Student: The target is the Activator of Hsp90 ATPase homologue 1/2-like C-terminal domain-containing protein from Sinomonas.

Target sequence: MEPLFSHGPRSESSQPAHEVPPAHTHRLSVPAPREIAYSAFVGDIHLWWPSNYTGFGSSTHVYVEDGIIGEESEVGDTQAWGRVTAEDPPSSVEFAWTLAWRADAPTRVRVDFQPNPSGTGDGTTVTFVHDGWAPGAEGREQYEKYSDWPAILGRYAAYFGVPAEAVETIK

Starting minibinder: MSKEEKLEKIIDEVKEEQDEVEDDLIASGFRDPEKYRELGELKLLVWFLNKLYHKYIKGEPPDLSKFKPKHGSKAILDEFIEILR

Tutor: All structures and binding effects here are model predictions, not experimental findings.

Student: What does the first step, Y36Q+H54K in the binder, do?

Tutor: Predicted binding is about unchanged, so the starting design stays the parent. Like the tyrosine, Q36 rests against the target's A158 and Y159, though its hydrogen bond goes to the backbone of R155. K54 keeps contact with target V75 but loses E74.

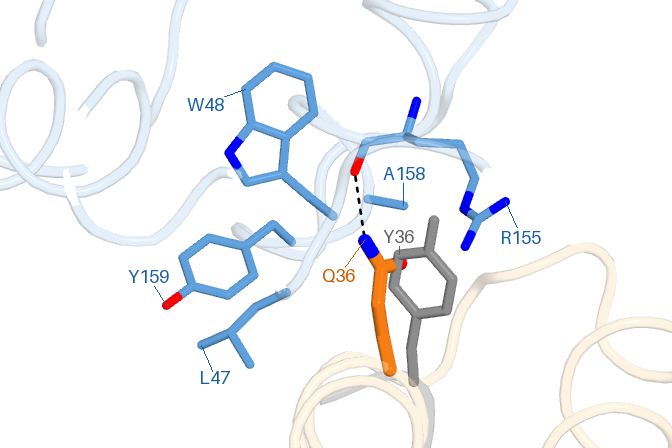
Y36Q near target R155, A158 and Y159, with the old side chain gray, the new one orange and target residues blue. In every panel, a dashed line is a polar contact in that particular model; a bond that most other predictions lack is treated as absent in the text.

Student: What about H54R+K70H?

Tutor: Predicted binding is reduced. The parent's H54 lies against target E74 and V75, and its K70 forms a salt bridge with target D44. Histidine, mostly neutral, would probably weaken that bridge, but the variant cannot be placed reliably.

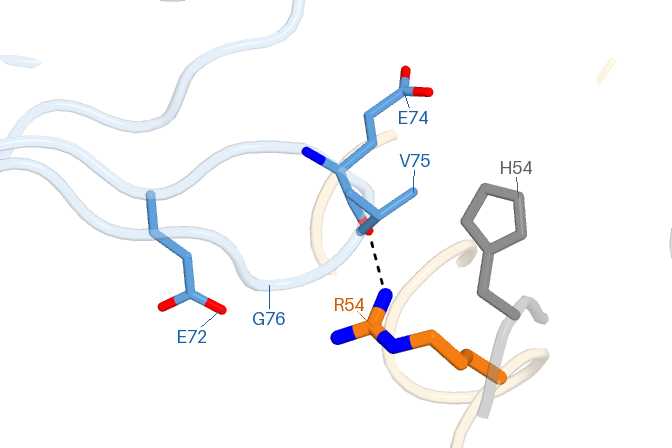
H54R near target E72, E74 and V75.

Student: And E41R+W47L?

Tutor: Predicted binding is greatly reduced. Binder E41 only grazes target L47, whereas W47 spreads across target T60, H61, E72, S73 and E74 and hydrogen-bonds to the E72 backbone. The new arrangement is uncertain, but leucine lacks both the broad ring and its hydrogen-bond donor.

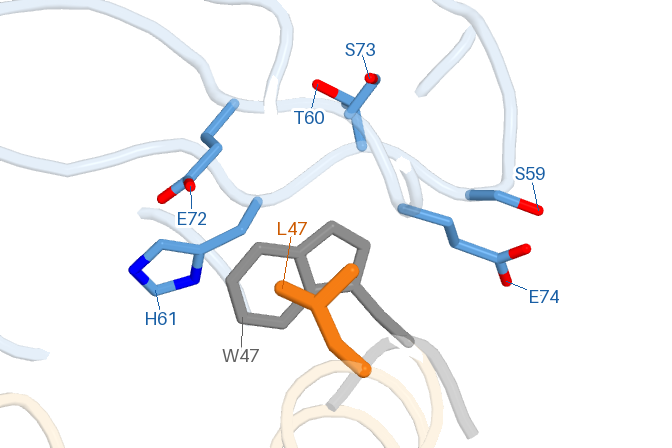
W47L near target T60, H61 and E72 to E74.

Student: How does Y36R+W47N fare?

Tutor: It greatly reduces predicted binding, leaving no dependable model of the complex. Both binder rings give way to polar side chains. Asparagine can donate a hydrogen bond but covers little surface, and R36 might be repelled by target R155.

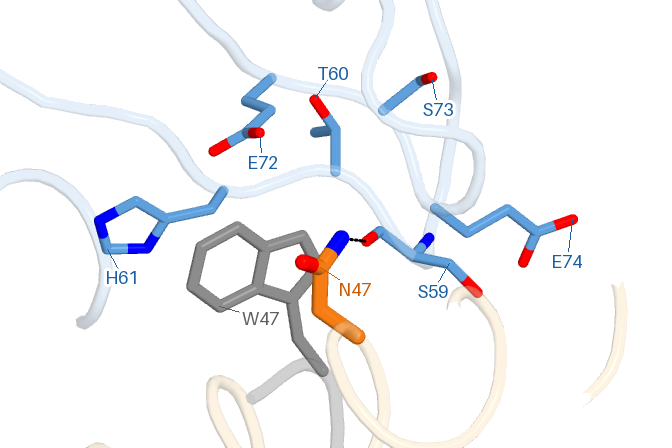
W47N near target T60, H61 and E72 to E74.

Student: What happens with Y36W+R37E?

Tutor: There is a large reduction in predicted binding. The parent's R37 lies along target Y159 and hydrogen-bonds to its backbone, where glutamate could not serve as a donor. Tryptophan may also fit poorly, though the uncertain placement settles neither idea.

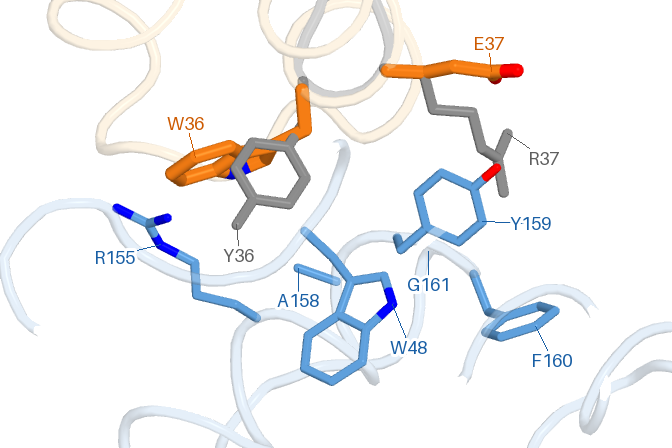
Y36W+R37E laid onto the parent's pose, near target R155, A158 and Y159.

Student: And R37F+L44R?

Tutor: Predicted binding is sharply reduced, and the new contacts are unknown. Phenylalanine cannot supply the binder's side-chain hydrogen bond to target Y159, while arginine puts a charge where L44 sits against target H46 and H61. Either could be costly.

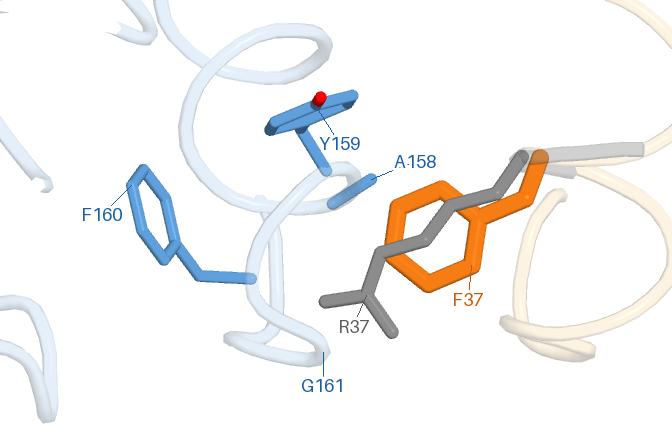
R37F near target A158, Y159 and F160.

Student: What comes of G40D+K68H?

Tutor: A large reduction in predicted binding, with no trustworthy placement. Binder K68 has no lasting target contact, and G40 just brushes target L47. I suspect there is little room there for a charged side chain.

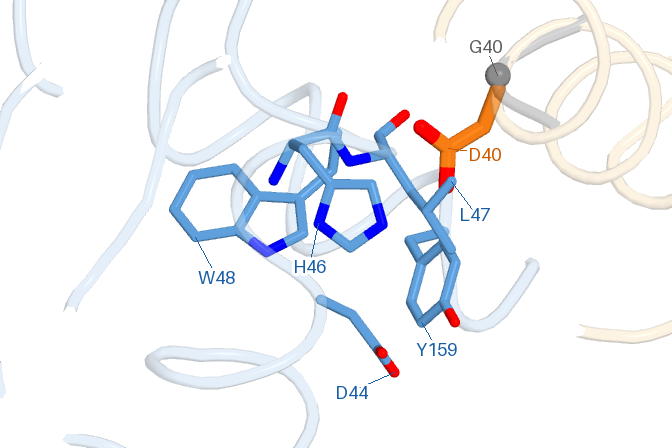
G40D laid onto the parent's pose, near target D44, H46 and L47.

Student: How about Y36W+W47Y?

Tutor: Predicted binding is reduced even though both positions stay aromatic. The fit is unresolved, but tyrosine may not reproduce the binder tryptophan's reach from target T60 to E74, and W36 may be too bulky.

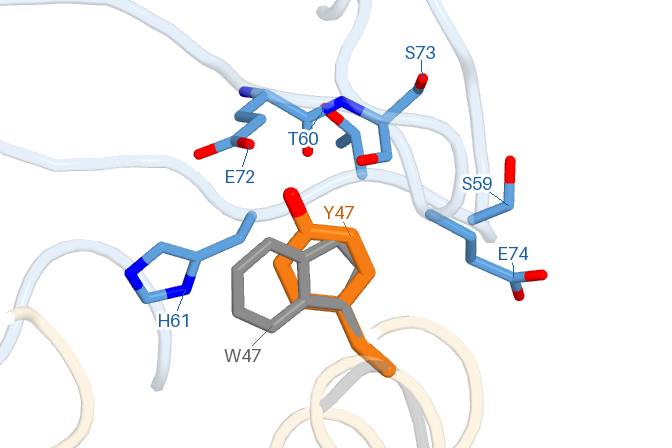
W47Y laid onto the parent's pose, near target T60, H61 and E72 to E74.

Student: What does R37L+K51M give?

Tutor: Greatly reduced predicted binding. These hydrophobic side chains can make neither R37's hydrogen bond to target Y159 nor K51's salt bridge with target E72. Without a reliable structure, that explanation remains an inference.

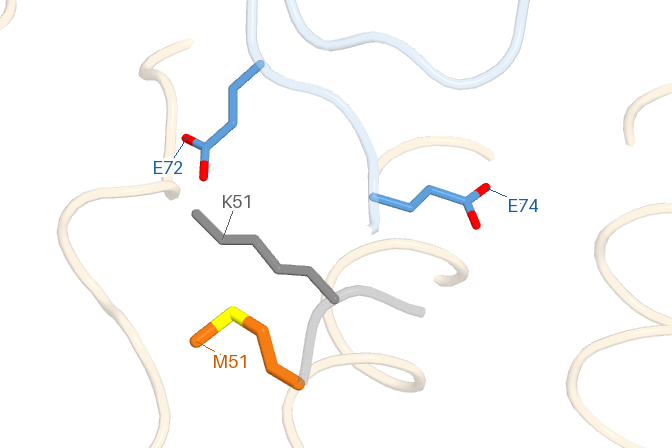
K51M laid onto the parent's pose, near target E72 and E74.

Student: And K43Y+K70I?

Tutor: Predicted binding is much reduced, and the binder's position is uncertain. Isoleucine cannot keep K70's bridge to target D44. K43 hardly meets target S51, but a rigid ring in its place could crowd that surface.

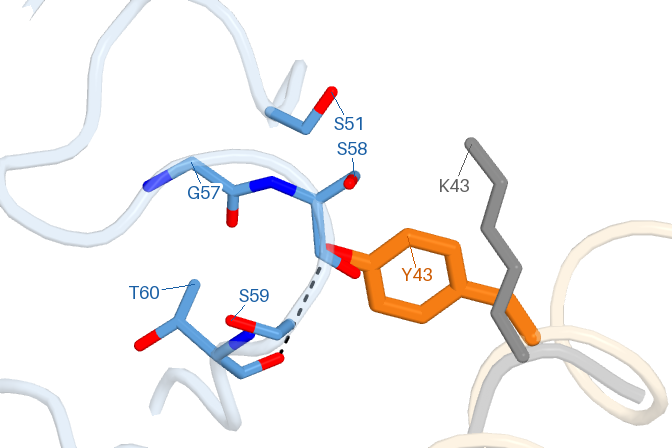
K43Y near target S51, S59 and T60.

Student: What about G40A+K70H?

Tutor: This reduces predicted binding, again with no dependable placement. Even a methyl group might crowd target L47. However, K70H also appears in an earlier reduced pair, so a weakened bridge to target D44 is just as plausible.

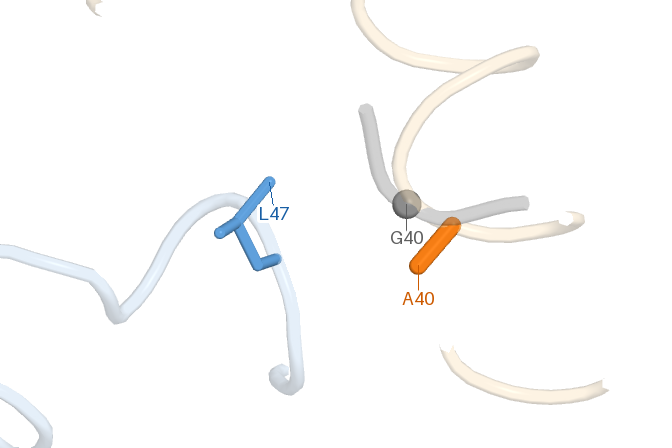
G40A beside target L47.

Student: How does Y36F+N50K do?

Tutor: Predicted binding is improved, and this becomes the parent. F36 gives up the hydrogen bond to target R155 but still touches R155, A158 and Y159, and adds W48, suggesting that a nonpolar ring suits this site. K50 replaces a hydrogen bond to target E74 with a salt bridge, and binder H54 gains a hydrogen bond to E74. Either substitution could account for the gain.

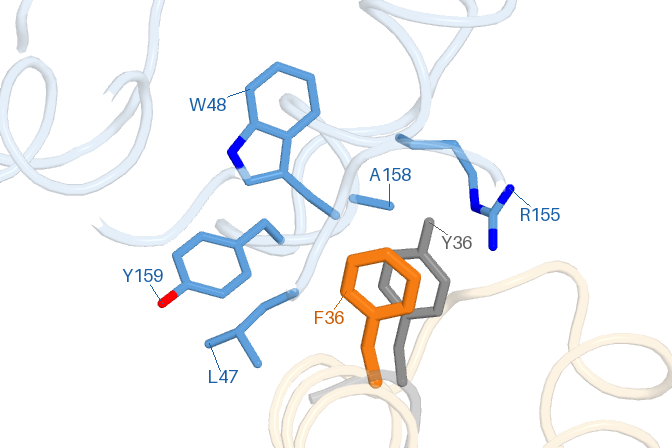
Y36F near target W48, R155, A158 and Y159.

Student: From that parent, what does K50R+K51Q do?

Tutor: It leaves predicted binding essentially unchanged, so the parent stays. R50 keeps the bridge to target E74. Q51 trades its bridge to target E72 for hydrogen bonds to E72 and the S73 backbone. Binder K66 picks up a bridge to E72, while H54 loses its hydrogen bond to E74. These exchanges seem to balance.

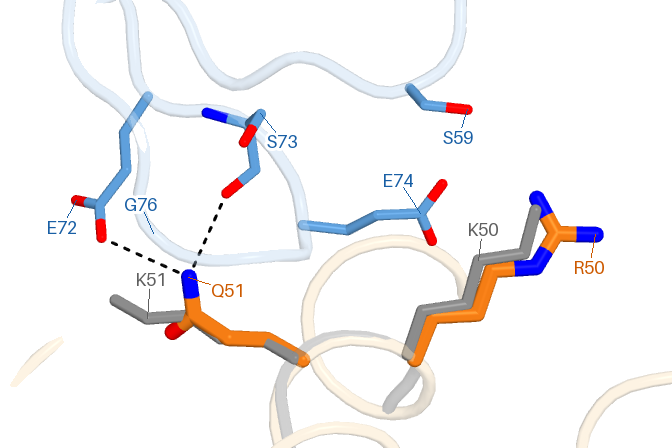
K50R+K51Q near target E72, S73 and E74.

Student: And P33G+L44Y?

Tutor: Predicted binding is greatly improved, making this the new parent. Y44 meets target H46 and H61 as leucine does, perhaps with a flat ring better matched to histidines. P33's contact with target G161 gives way to G33 skimming A158 through G161, and binder E41 settles against target L47. Removing proline may let the helix seat better, but the two effects cannot be separated.

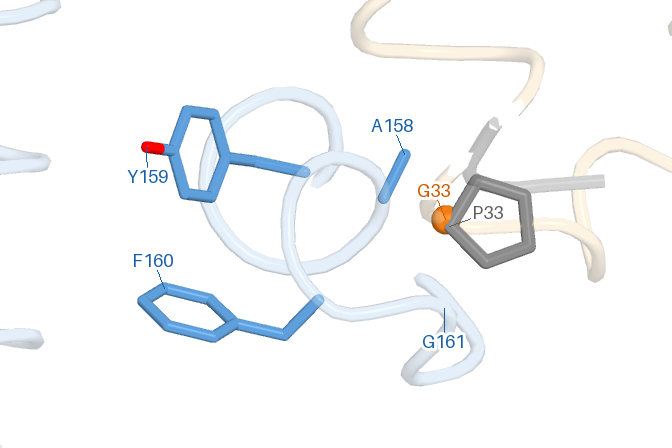
P33G near target A158 to G161.

Student: What follows from S2N+H54N?

Tutor: Predicted binding is about unchanged, and neither substitution is kept. Binder position 2 makes no persistent contact either way. N54 still touches target V75 and hydrogen-bonds to the E74 backbone, apparently an adequate replacement for histidine.

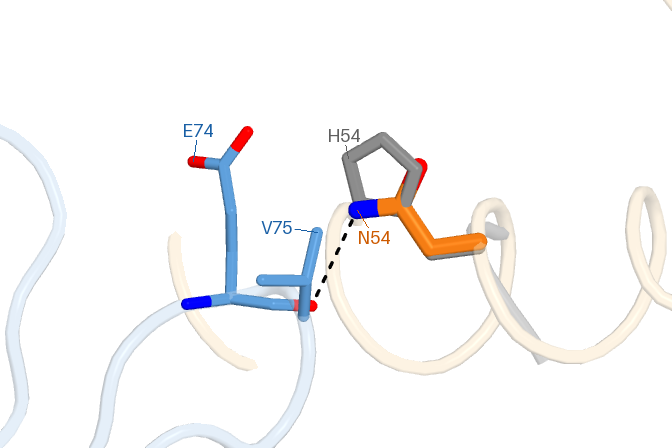
H54N beside target E74 and V75.

Student: How about F36L+Y44T?

Tutor: Predicted binding is reduced. L36 loses target W48, and T44 loses target H61, suggesting that the smaller side chains leave gaps. Binder F30 gains contact with target R155, binder R31 bridges to target E165, and binder K43 no longer sits near the like-charged R155, but these shifts do not compensate.

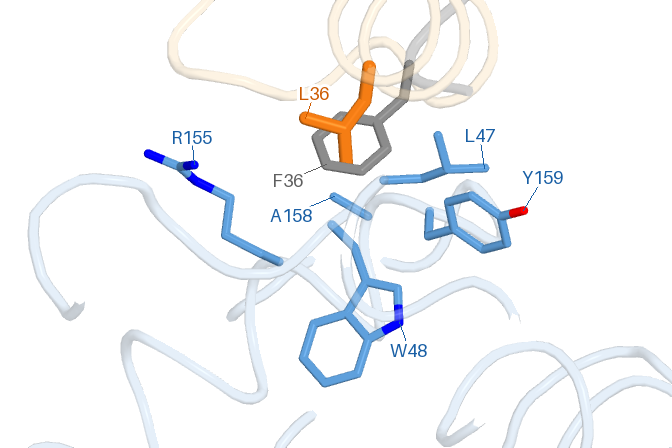
F36L near target W48, R155, A158 and Y159.

Student: And F36W+K66P?

Tutor: The result is reduced predicted binding. Despite its size, W36 loses target W48 and Y159, retaining R155 and A158. P66 also gives up the binder loop's salt bridge to target E65, so both losses may contribute.

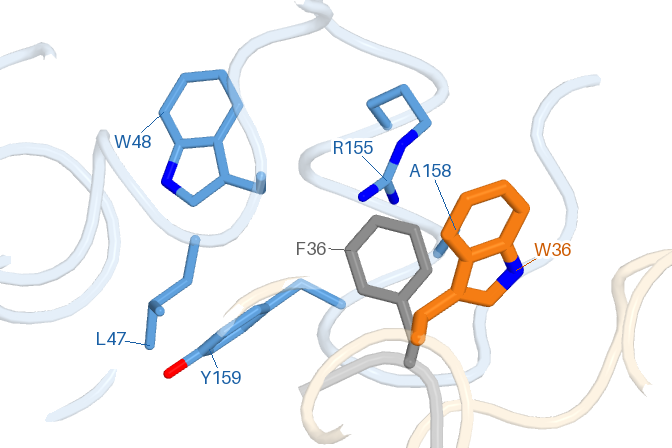
F36W near target W48, R155, A158 and Y159.

Student: What does R37D+K58Q do?

Tutor: Predicted binding is greatly reduced. D37 loses the backbone hydrogen bond and scarcely reaches target Y159, and binder E41 loses its close contact with target L47. Binder position 58 gives up only a glancing touch on target V75, so the lost arginine is the likelier cause.

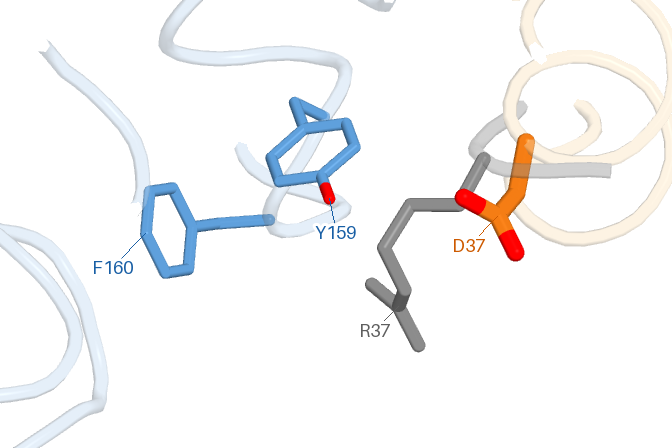
R37D near target Y159 and F160.

Student: Which design is best overall?

Tutor: The parent carrying P33G+Y36F+L44Y+N50K. Its predicted binding is greatly improved over the start, and its interface is modelled with confidence.

Final sequence: MSKEEKLEKIIDEVKEEQDEVEDDLIASGFRDGEKFRELGELKYLVWFLKKLYHKYIKGEPPDLSKFKPKHGSKAILDEFIEILR

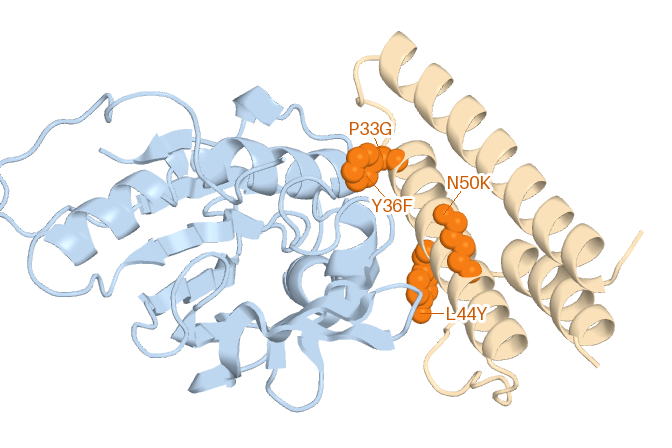
The final complex, with the target pale blue, the binder pale orange and side chains that differ from the start as orange spheres.

Student: So what does this target want from a binder?

Tutor: The predictions favor an interface carried mainly by the binder's second helix, though paired substitutions leave individual contributions uncertain. At one end, they favor F36 against target W48, R155, A158 and Y159, with R37 hydrogen-bonding to the Y159 backbone and glycine at 33. In the middle, they favor Y44 against target H46 and H61, and W47 spanning target T60, H61 and E72 to E74.

Facing the target's acidic E72 and E74, positive or hydrogen-bonding side chains do well: lysine or arginine at 50, lysine or glutamine at 51, and histidine or asparagine at 54. The binder's loop lysines 66 and 70 also appear worth keeping.

The predictions argue against replacing binder R37 or W47, adding a side chain at 40, placing tryptophan at 36, or shrinking the rings at 36 and 44 together.